Side-chain substitutions in a nanobody designed against a Holliday junction resolvase

Target, a Holliday junction resolvase from Caudoviricetes (possibly a single domain): MANPNKRKGDAAERAVRDFLSLYHPTKKTRAGFEDDLGDVLADTPAGRLVVQVKDVASPKWKEWYTQLGNQVQVCTDHTENIPVLGGVIVHKYRGHANPENWHAVTQLGSFMELIRGAYEAGYEDGLRTD

Starting binder, a 117-residue nanobody: QVQLQESGGGLVQPGGSLRLSCAASGSISSINSMGWYRQAPGKQRELVAAINSDGITHYADSVKGRFTISRDNAKNTVYLQMNSLKPEDTAVYYCTAYLRDSVGNYWGQGTQVTVSS

Structure prediction before any mutation:
């Protein structure tokens, strides 16, 4: 019999993967023997975004940010041609099935580095189009 | 460079249907997804529907079950079939395209959809 909490987590991860794939190539990470790379990876022009998906009622911010930081570092150590842009936690918004309305959460400093990375990628892209 | 050309807007009564089309040209091999945003006067622009190159679709909650996005890869065209239209669907509808390798997206010039009795 399937574990209801595991089924919730898997469904939320798929929903996030599908939504993000509208913007950029996106995949779920594989469970098993590989290093922990988060739940979902989105390959943006500014770099790879490591995504953790949380379908739980109460946040555990310290635990979540520690885990995310470790996953970003592992991804950085293994990523070949694309820099790692950073990480984000997607926390499902209760009562909202559509993932576009879920919370995307980072620490404030990390958020500013994501904005900086996107700005730099856009500047570099503009130079190439001329 | 990608160019997007919309068509199919117009005036329709509540409960009616319209089909929007958006043809992409130019550097189309770089397109990751195409979709539709809409903007009503005095409101923020909102995502209506989108479809990526793998056929994954997304719909805003306000249009689920009424609107259907599809694409014709041979013509590089996406369609938005809009059924059971309501006055609150009145807006300018913009076709958009997200590129695989660029931080920006492309926009059409928009097509007006008006639903009124």
């Amino acid at each position: 019999m399937a574990n209801p909490n595991k089924r919730k987590g898997d469904a939320a991860e798929r929903a996030v993967r599908d939504f993000l794939s509208l913007y950029h190539p996106t995949k779920k990470t594989r469970a098993g023997f590989e290093d922990d790379l988060g739940d979902v990876l989105a390959d943006t022009p500014a770099g790879r975004l490591v995504v953790q998906v949380k379908d739980v009622a109460s946040p555990k911010w310290k635990e979540w940010y520690t885990q995310l930081g470790n996953q970003v570092q592992v991804c950085t150590d293994h990523t070949e041609n694309i820099p790692v842009l950073g990480g984000v936690i997607v926390h499902k918004y209760r009562g909202h099935a559509n993932p576009e309305n879920w919370h995307a959460v980072t620490q404030l400093g990390s958020f500013m580095e994501l904005i900086r990375g996107a700005y730099e990628a856009g500047y570099e892209d503009g130079l190439r189009t001329d | 460079q990608v160019q997007l050309q919309e068509s199919g807007g117009g005036l329709v009564q509540p409960g009616g249907s319209l089909r929007l089309s958006c043809a992409a040209s130019g550097s189309i091999s770089s397109i990751n997804s195409m979709g539709w945003y809409r903007q009503a006067p005095g409101k923020q622009r909102e995502l209506v529907a989108a479809i990526n190159s793998d056929g994954i679709t997304h719909y805003a909650d306000s249009v689920k079950g009424r609107f259907t996005i599809s694409r014709d890869n041979a013509k590089n065209t996406v369609y938005l079939q809009m059924n059971s239209l309501k006055p609150e669907d009145t807006a300018v509808y913009y076709c958009t395209a997200y590129l695989r390798d660029s931080v920006g997206n492309y926009w059409g010039q928009g097509t007006q959809v008006t639903v009124s009795s």

The site centres on target residues D18 to P25, where a helix runs into a loop. Binder S33 in CDR1 and A50 and H58 in CDR2 gather around target L22. CDR3 touches target Y23, P25 and P45 and reaches a second helical stretch at A121, G122 and D125, while binder Y59 and D61 hydrogen-bond to target N98. Numbering is sequential along each chain and follows no antibody scheme. All structures and outcomes described here are computed predictions, not measurements. Each trial is compared with the reference, the best design so far, which is initially the starting nanobody.

The first trial makes the substitution Y98L in CDR3, and predicted binding goes down. Leucine still rests against target Y23, as the tyrosine does, and binder N52 gains contact with target L22. The contacts alone do not explain the loss, although an aromatic ring may fit against target Y23 better than a smaller, branched side chain.

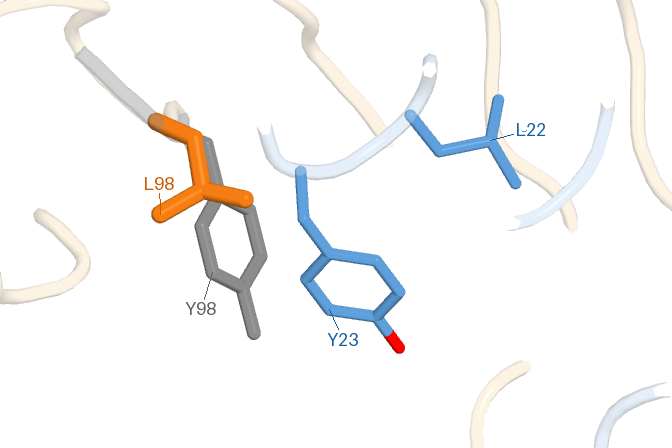
Y98L beside target L22 and Y23, with the old side chain in gray, the new one in orange and target residues in blue. Throughout, dashed lines are the polar contacts of just the one model drawn; the text counts only contacts that most of the models share.

The A50G variant probably binds much less strongly. The methyl group of binder A50 lies against target L22, and with glycine the nanobody cannot be placed reliably on the target. Removing the methyl may leave a hydrophobic gap or loosen the backbone of CDR2.

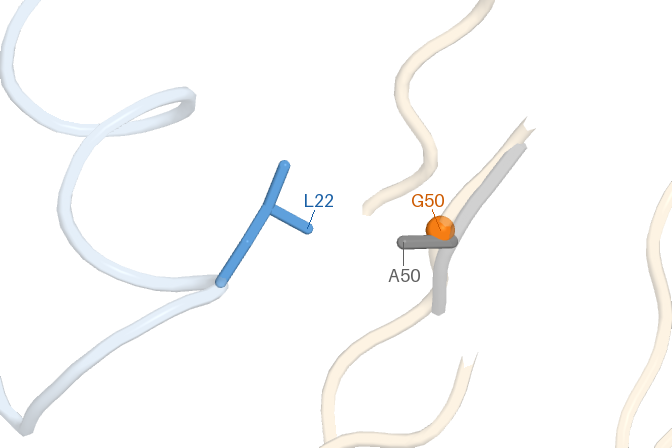
A50G overlaid on the reference pose, with target L22.

With S102R in CDR3, the target is predicted to be engaged better than by the reference. Serine offers a hydrogen bond to target D125. Arginine forms salt bridges with target D125 and D130, hydrogen-bonds to the D125 backbone and lies against D125 and R128. The backbone of binder D101 also gains a hydrogen bond to target R128. Pairing with the acidic residues appears to outweigh the nearby positive charge of R128, and this variant becomes the reference.

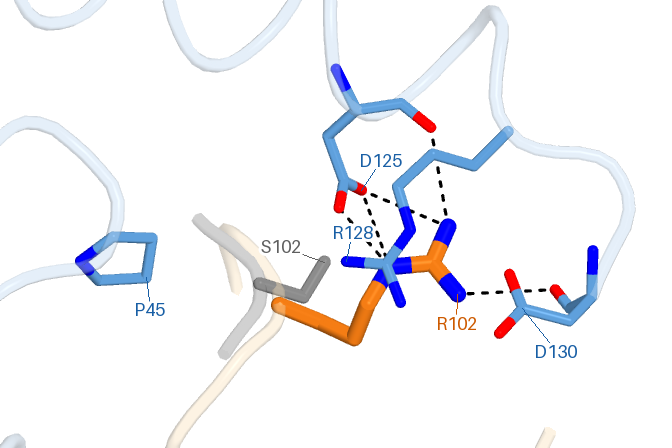
S102R with target P45, D125, R128 and D130.

Modelled binding with Y98R worsens sharply. Binder Y98 normally meets target Y23, whereas the arginine variant yields no dependable arrangement of the complex. A flexible, charged side chain is probably a poor replacement for a ring at this aromatic contact.

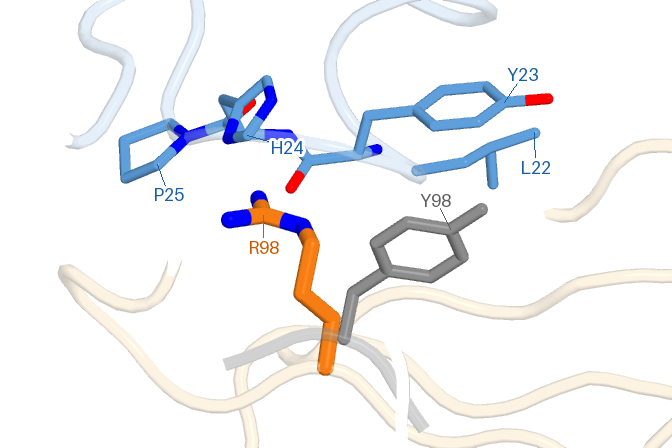
Y98R overlaid on the reference pose, with target L22, Y23, H24 and P25.

For R102Y, computed binding is down by a large margin. Tyrosine still touches target D125, but the arginine's salt bridges and backbone hydrogen bond disappear, as does the bond from binder D101 to target R128. Bulk alone apparently cannot stand in for a positive charge beside these acidic residues.

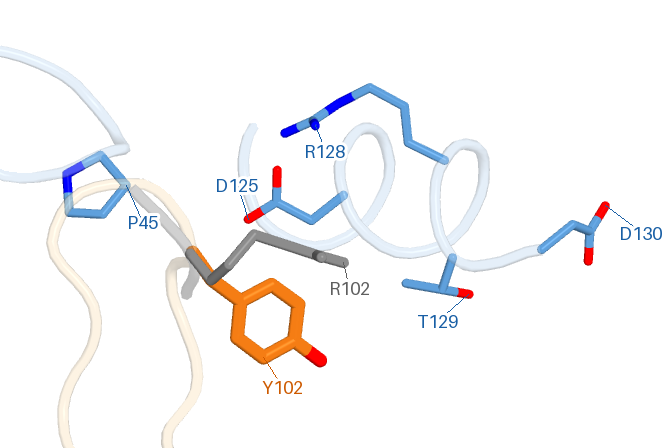
R102Y with target P45, D125, R128, T129 and D130.

The R102N variant is expected to bind less strongly. Asparagine touches and hydrogen-bonds to target D125, but its neutral amide forms no salt bridges, and binder D101 again loses its bond to target R128. A short polar side chain seems to supply only part of what arginine provides.

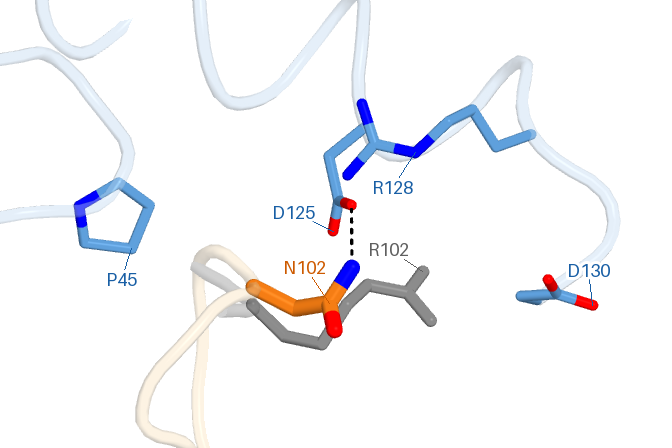
R102N with target P45, D125, R128 and D130.

With V103L in CDR3, the target is predicted to be engaged about as well as by the reference. Valine sits against target P45, A121, G122 and D125. Leucine keeps P45 and A121, reaches target A118 and hydrogen-bonds to D125 through its backbone. Meanwhile, binder R102 loses its salt bridge to D125, and binder D101 its bond to target R128. The gains and losses may cancel, and valine is retained.

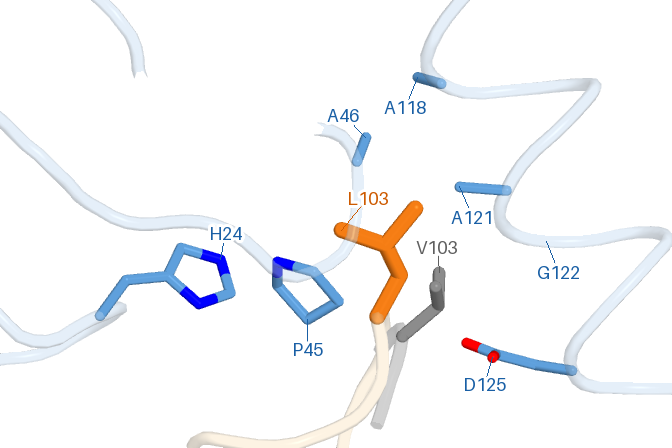
V103L with target H24, P45, A46, A118, A121, G122 and D125.

Predicted binding with H58D in CDR2 worsens greatly. Histidine contacts target F19 and L22 and hydrogen-bonds to target E100, while the aspartate variant has no trustworthy placement. A likely reason is that aspartate removes the ring from a hydrophobic patch and brings a negative charge near E100.

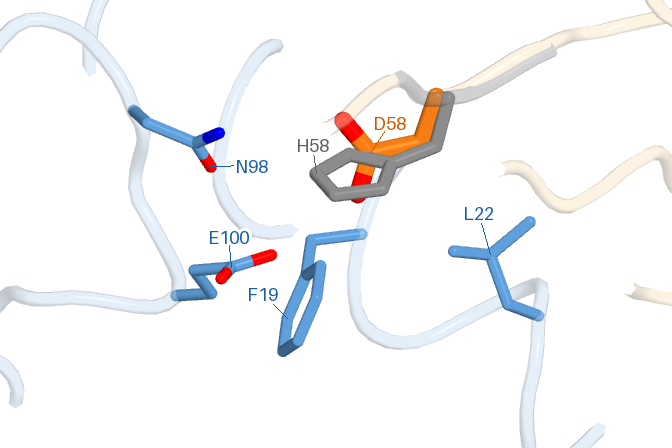
H58D overlaid on the reference pose, with target F19, L22, N98 and E100.

The prediction for S33Y in CDR1 is a steep fall in binding. Serine fits against target L22 and hydrogen-bonds to its backbone. With tyrosine no convincing complex emerges, which suggests that this close approach to the helix leaves no room for a large ring.

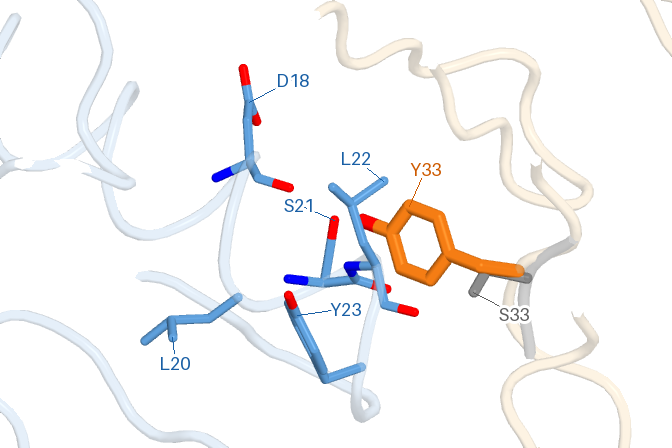
S33Y overlaid on the reference pose, with target D18, L20, S21, L22 and Y23.

The I56N variant is predicted to bind far less strongly. Binder I56, in CDR2, leans on target D18, and with asparagine the position of the nanobody becomes uncertain. Although D18 is charged, the contact may depend on the nonpolar surface of isoleucine covering that part of the helix.

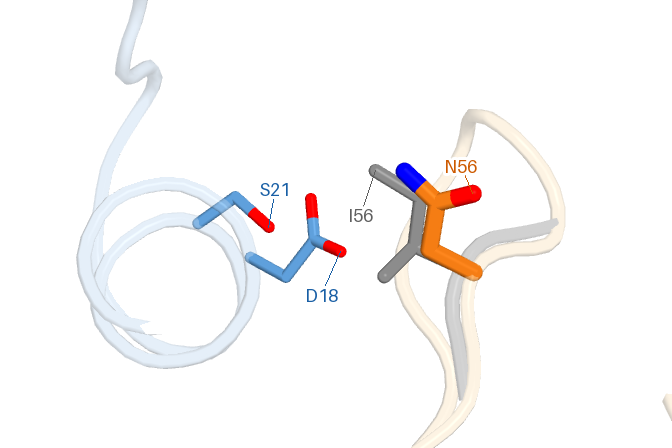
I56N overlaid on the reference pose, with target D18 and S21.

With R102V in place, modelled engagement of the target is worse than with the reference. Valine only grazes target P45 and D125, and the salt bridges are gone. Binder V103 gains a backbone hydrogen bond to target D125, but binder D101 loses its own to target R128. As with the other neutral replacements, the missing charge is a plausible cause, although the contacts do not show why tyrosine costs more.

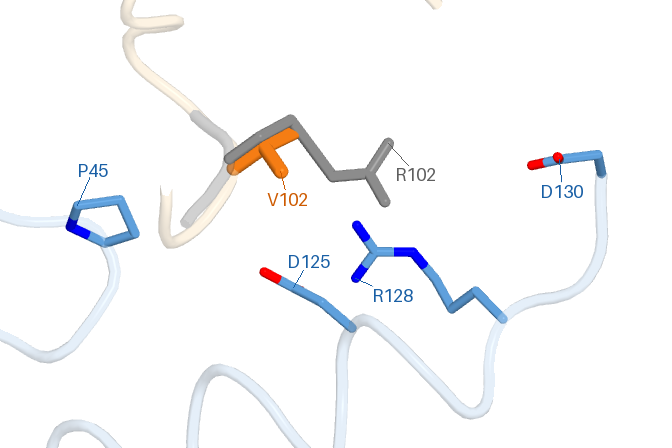
R102V with target P45, D125, R128 and D130.

Computed binding with N32Q in CDR1 improves. In the reference, asparagine hydrogen-bonds to the backbone of target S21 and touches target H24. Glutamine keeps that bond, adds another to the H24 backbone and lies along target Y23, H24 and P25. Its extra methylene group appears to carry the same amide chemistry farther along the loop. The design with S102R+N32Q becomes the reference.

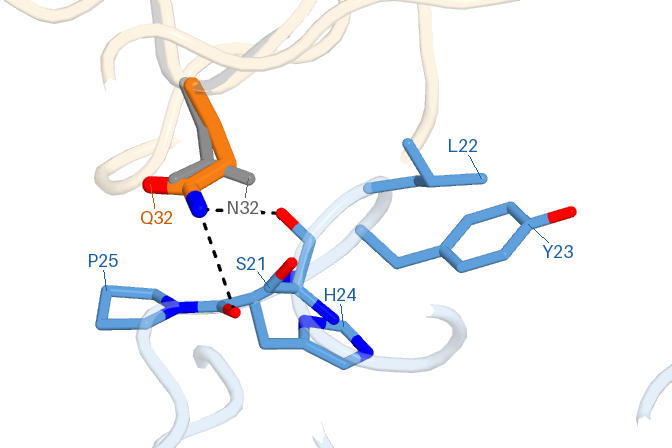
N32Q with target S21, L22, Y23, H24 and P25.

For Y98I, predicted binding is down sharply. The ring that meets target Y23 is removed, and the variant cannot be positioned with confidence. Hydrophobicity alone again seems insufficient, and branching next to the backbone may make isoleucine a more awkward fit than leucine.

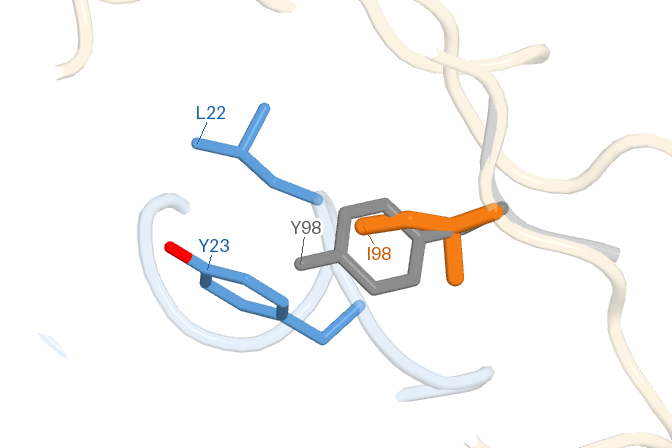
Y98I overlaid on the reference pose, with target L22 and Y23.

The D101Y variant, altered in CDR3, is expected to bind about as strongly as the reference. Tyrosine gains contact with target P25, but this position loses its backbone hydrogen bond to target R128, and binder R102 loses its bond to the backbone of target D125. The exchange appears roughly even, and aspartate is kept.

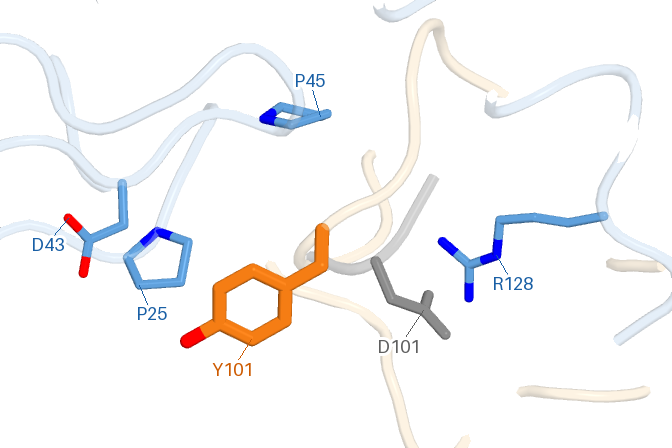
D101Y with target P25, D43, P45 and R128.

With Y98G in place, the target is predicted to be engaged far worse than by the reference. Glycine has no side chain to offer target Y23, and no reliable bound structure results. Together with leucine, arginine and isoleucine, this points to a need for the tyrosine's size and shape, though glycine may also make CDR3 more flexible.

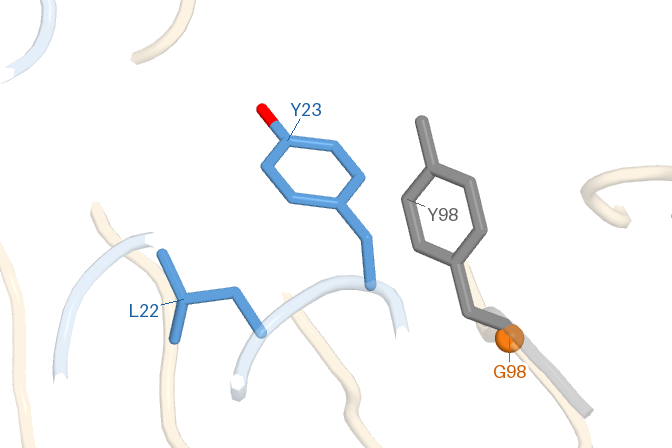
Y98G overlaid on the reference pose, with target L22 and Y23.

Modelled binding with V103S worsens. Valine fits against target P45, A121, G122 and D125, whereas serine merely brushes P45 and D125. Binder D101 loses its hydrogen bond to target R128, and binder R102 loses its bond to the D125 backbone, although its charge is no longer close to R128. Valine's nonpolar contact may therefore also help hold its CDR3 neighbours in position.

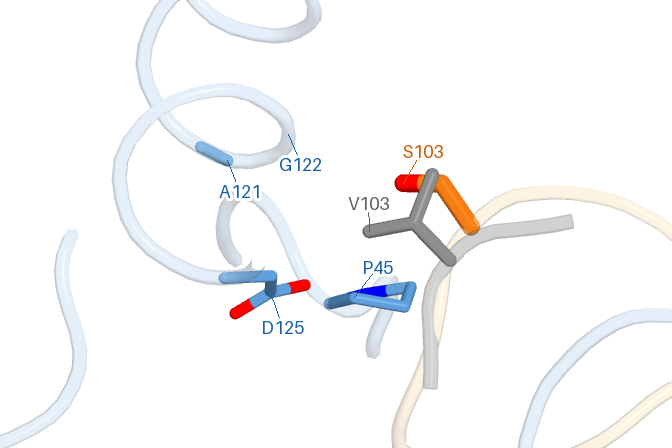
V103S with target P45, A121, G122 and D125.

The best design overall carries N32Q+S102R: QVQLQESGGGLVQPGGSLRLSCAASGSISSIQSMGWYRQAPGKQRELVAAINSDGITHYADSVKGRFTISRDNAKNTVYLQMNSLKPEDTAVYYCTAYLRDRVGNYWGQGTQVTVSS

It is predicted to bind far better than the starting nanobody, with moderate confidence in the modelled interface.

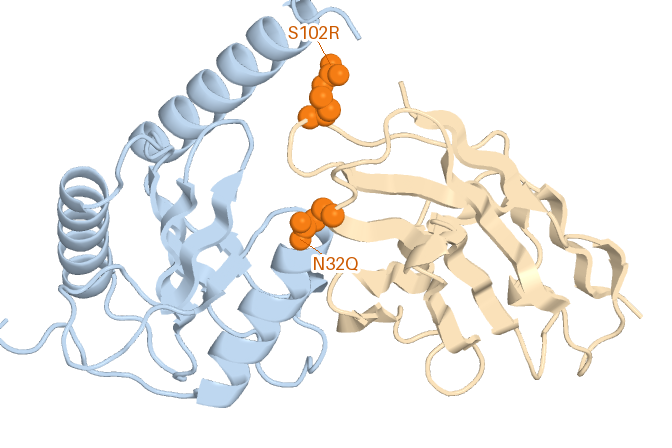
The whole final complex, with the target in pale blue, the binder in pale orange and the side chains introduced by N32Q+S102R as orange spheres.

The predictions favor a binder that fits closely around target L22 and Y23. That fit draws on a small hydrogen-bonding serine at binder position 33, an alanine methyl at 50, a nonpolar isoleucine at 56, a histidine at 58 that both packs and hydrogen-bonds, and an aromatic tyrosine at 98. The predicted gains come from longer polar side chains: glutamine at binder position 32 reaches the backbone of target S21 and H24, and arginine at 102 pairs with target D125 and D130. Binder position 103 suits an aliphatic residue, either valine or leucine, and 101 accepts aspartate or tyrosine. Binder N52, Y59, D61 and R100 also contact the target, but their preferences are untested.

On the binder, the predictions argue against a bulky ring at 33, glycine at 50, short polar side chains at 56 or 103, a negative charge at 58, loss of the aromatic ring at 98 and loss of the positive charge at 102.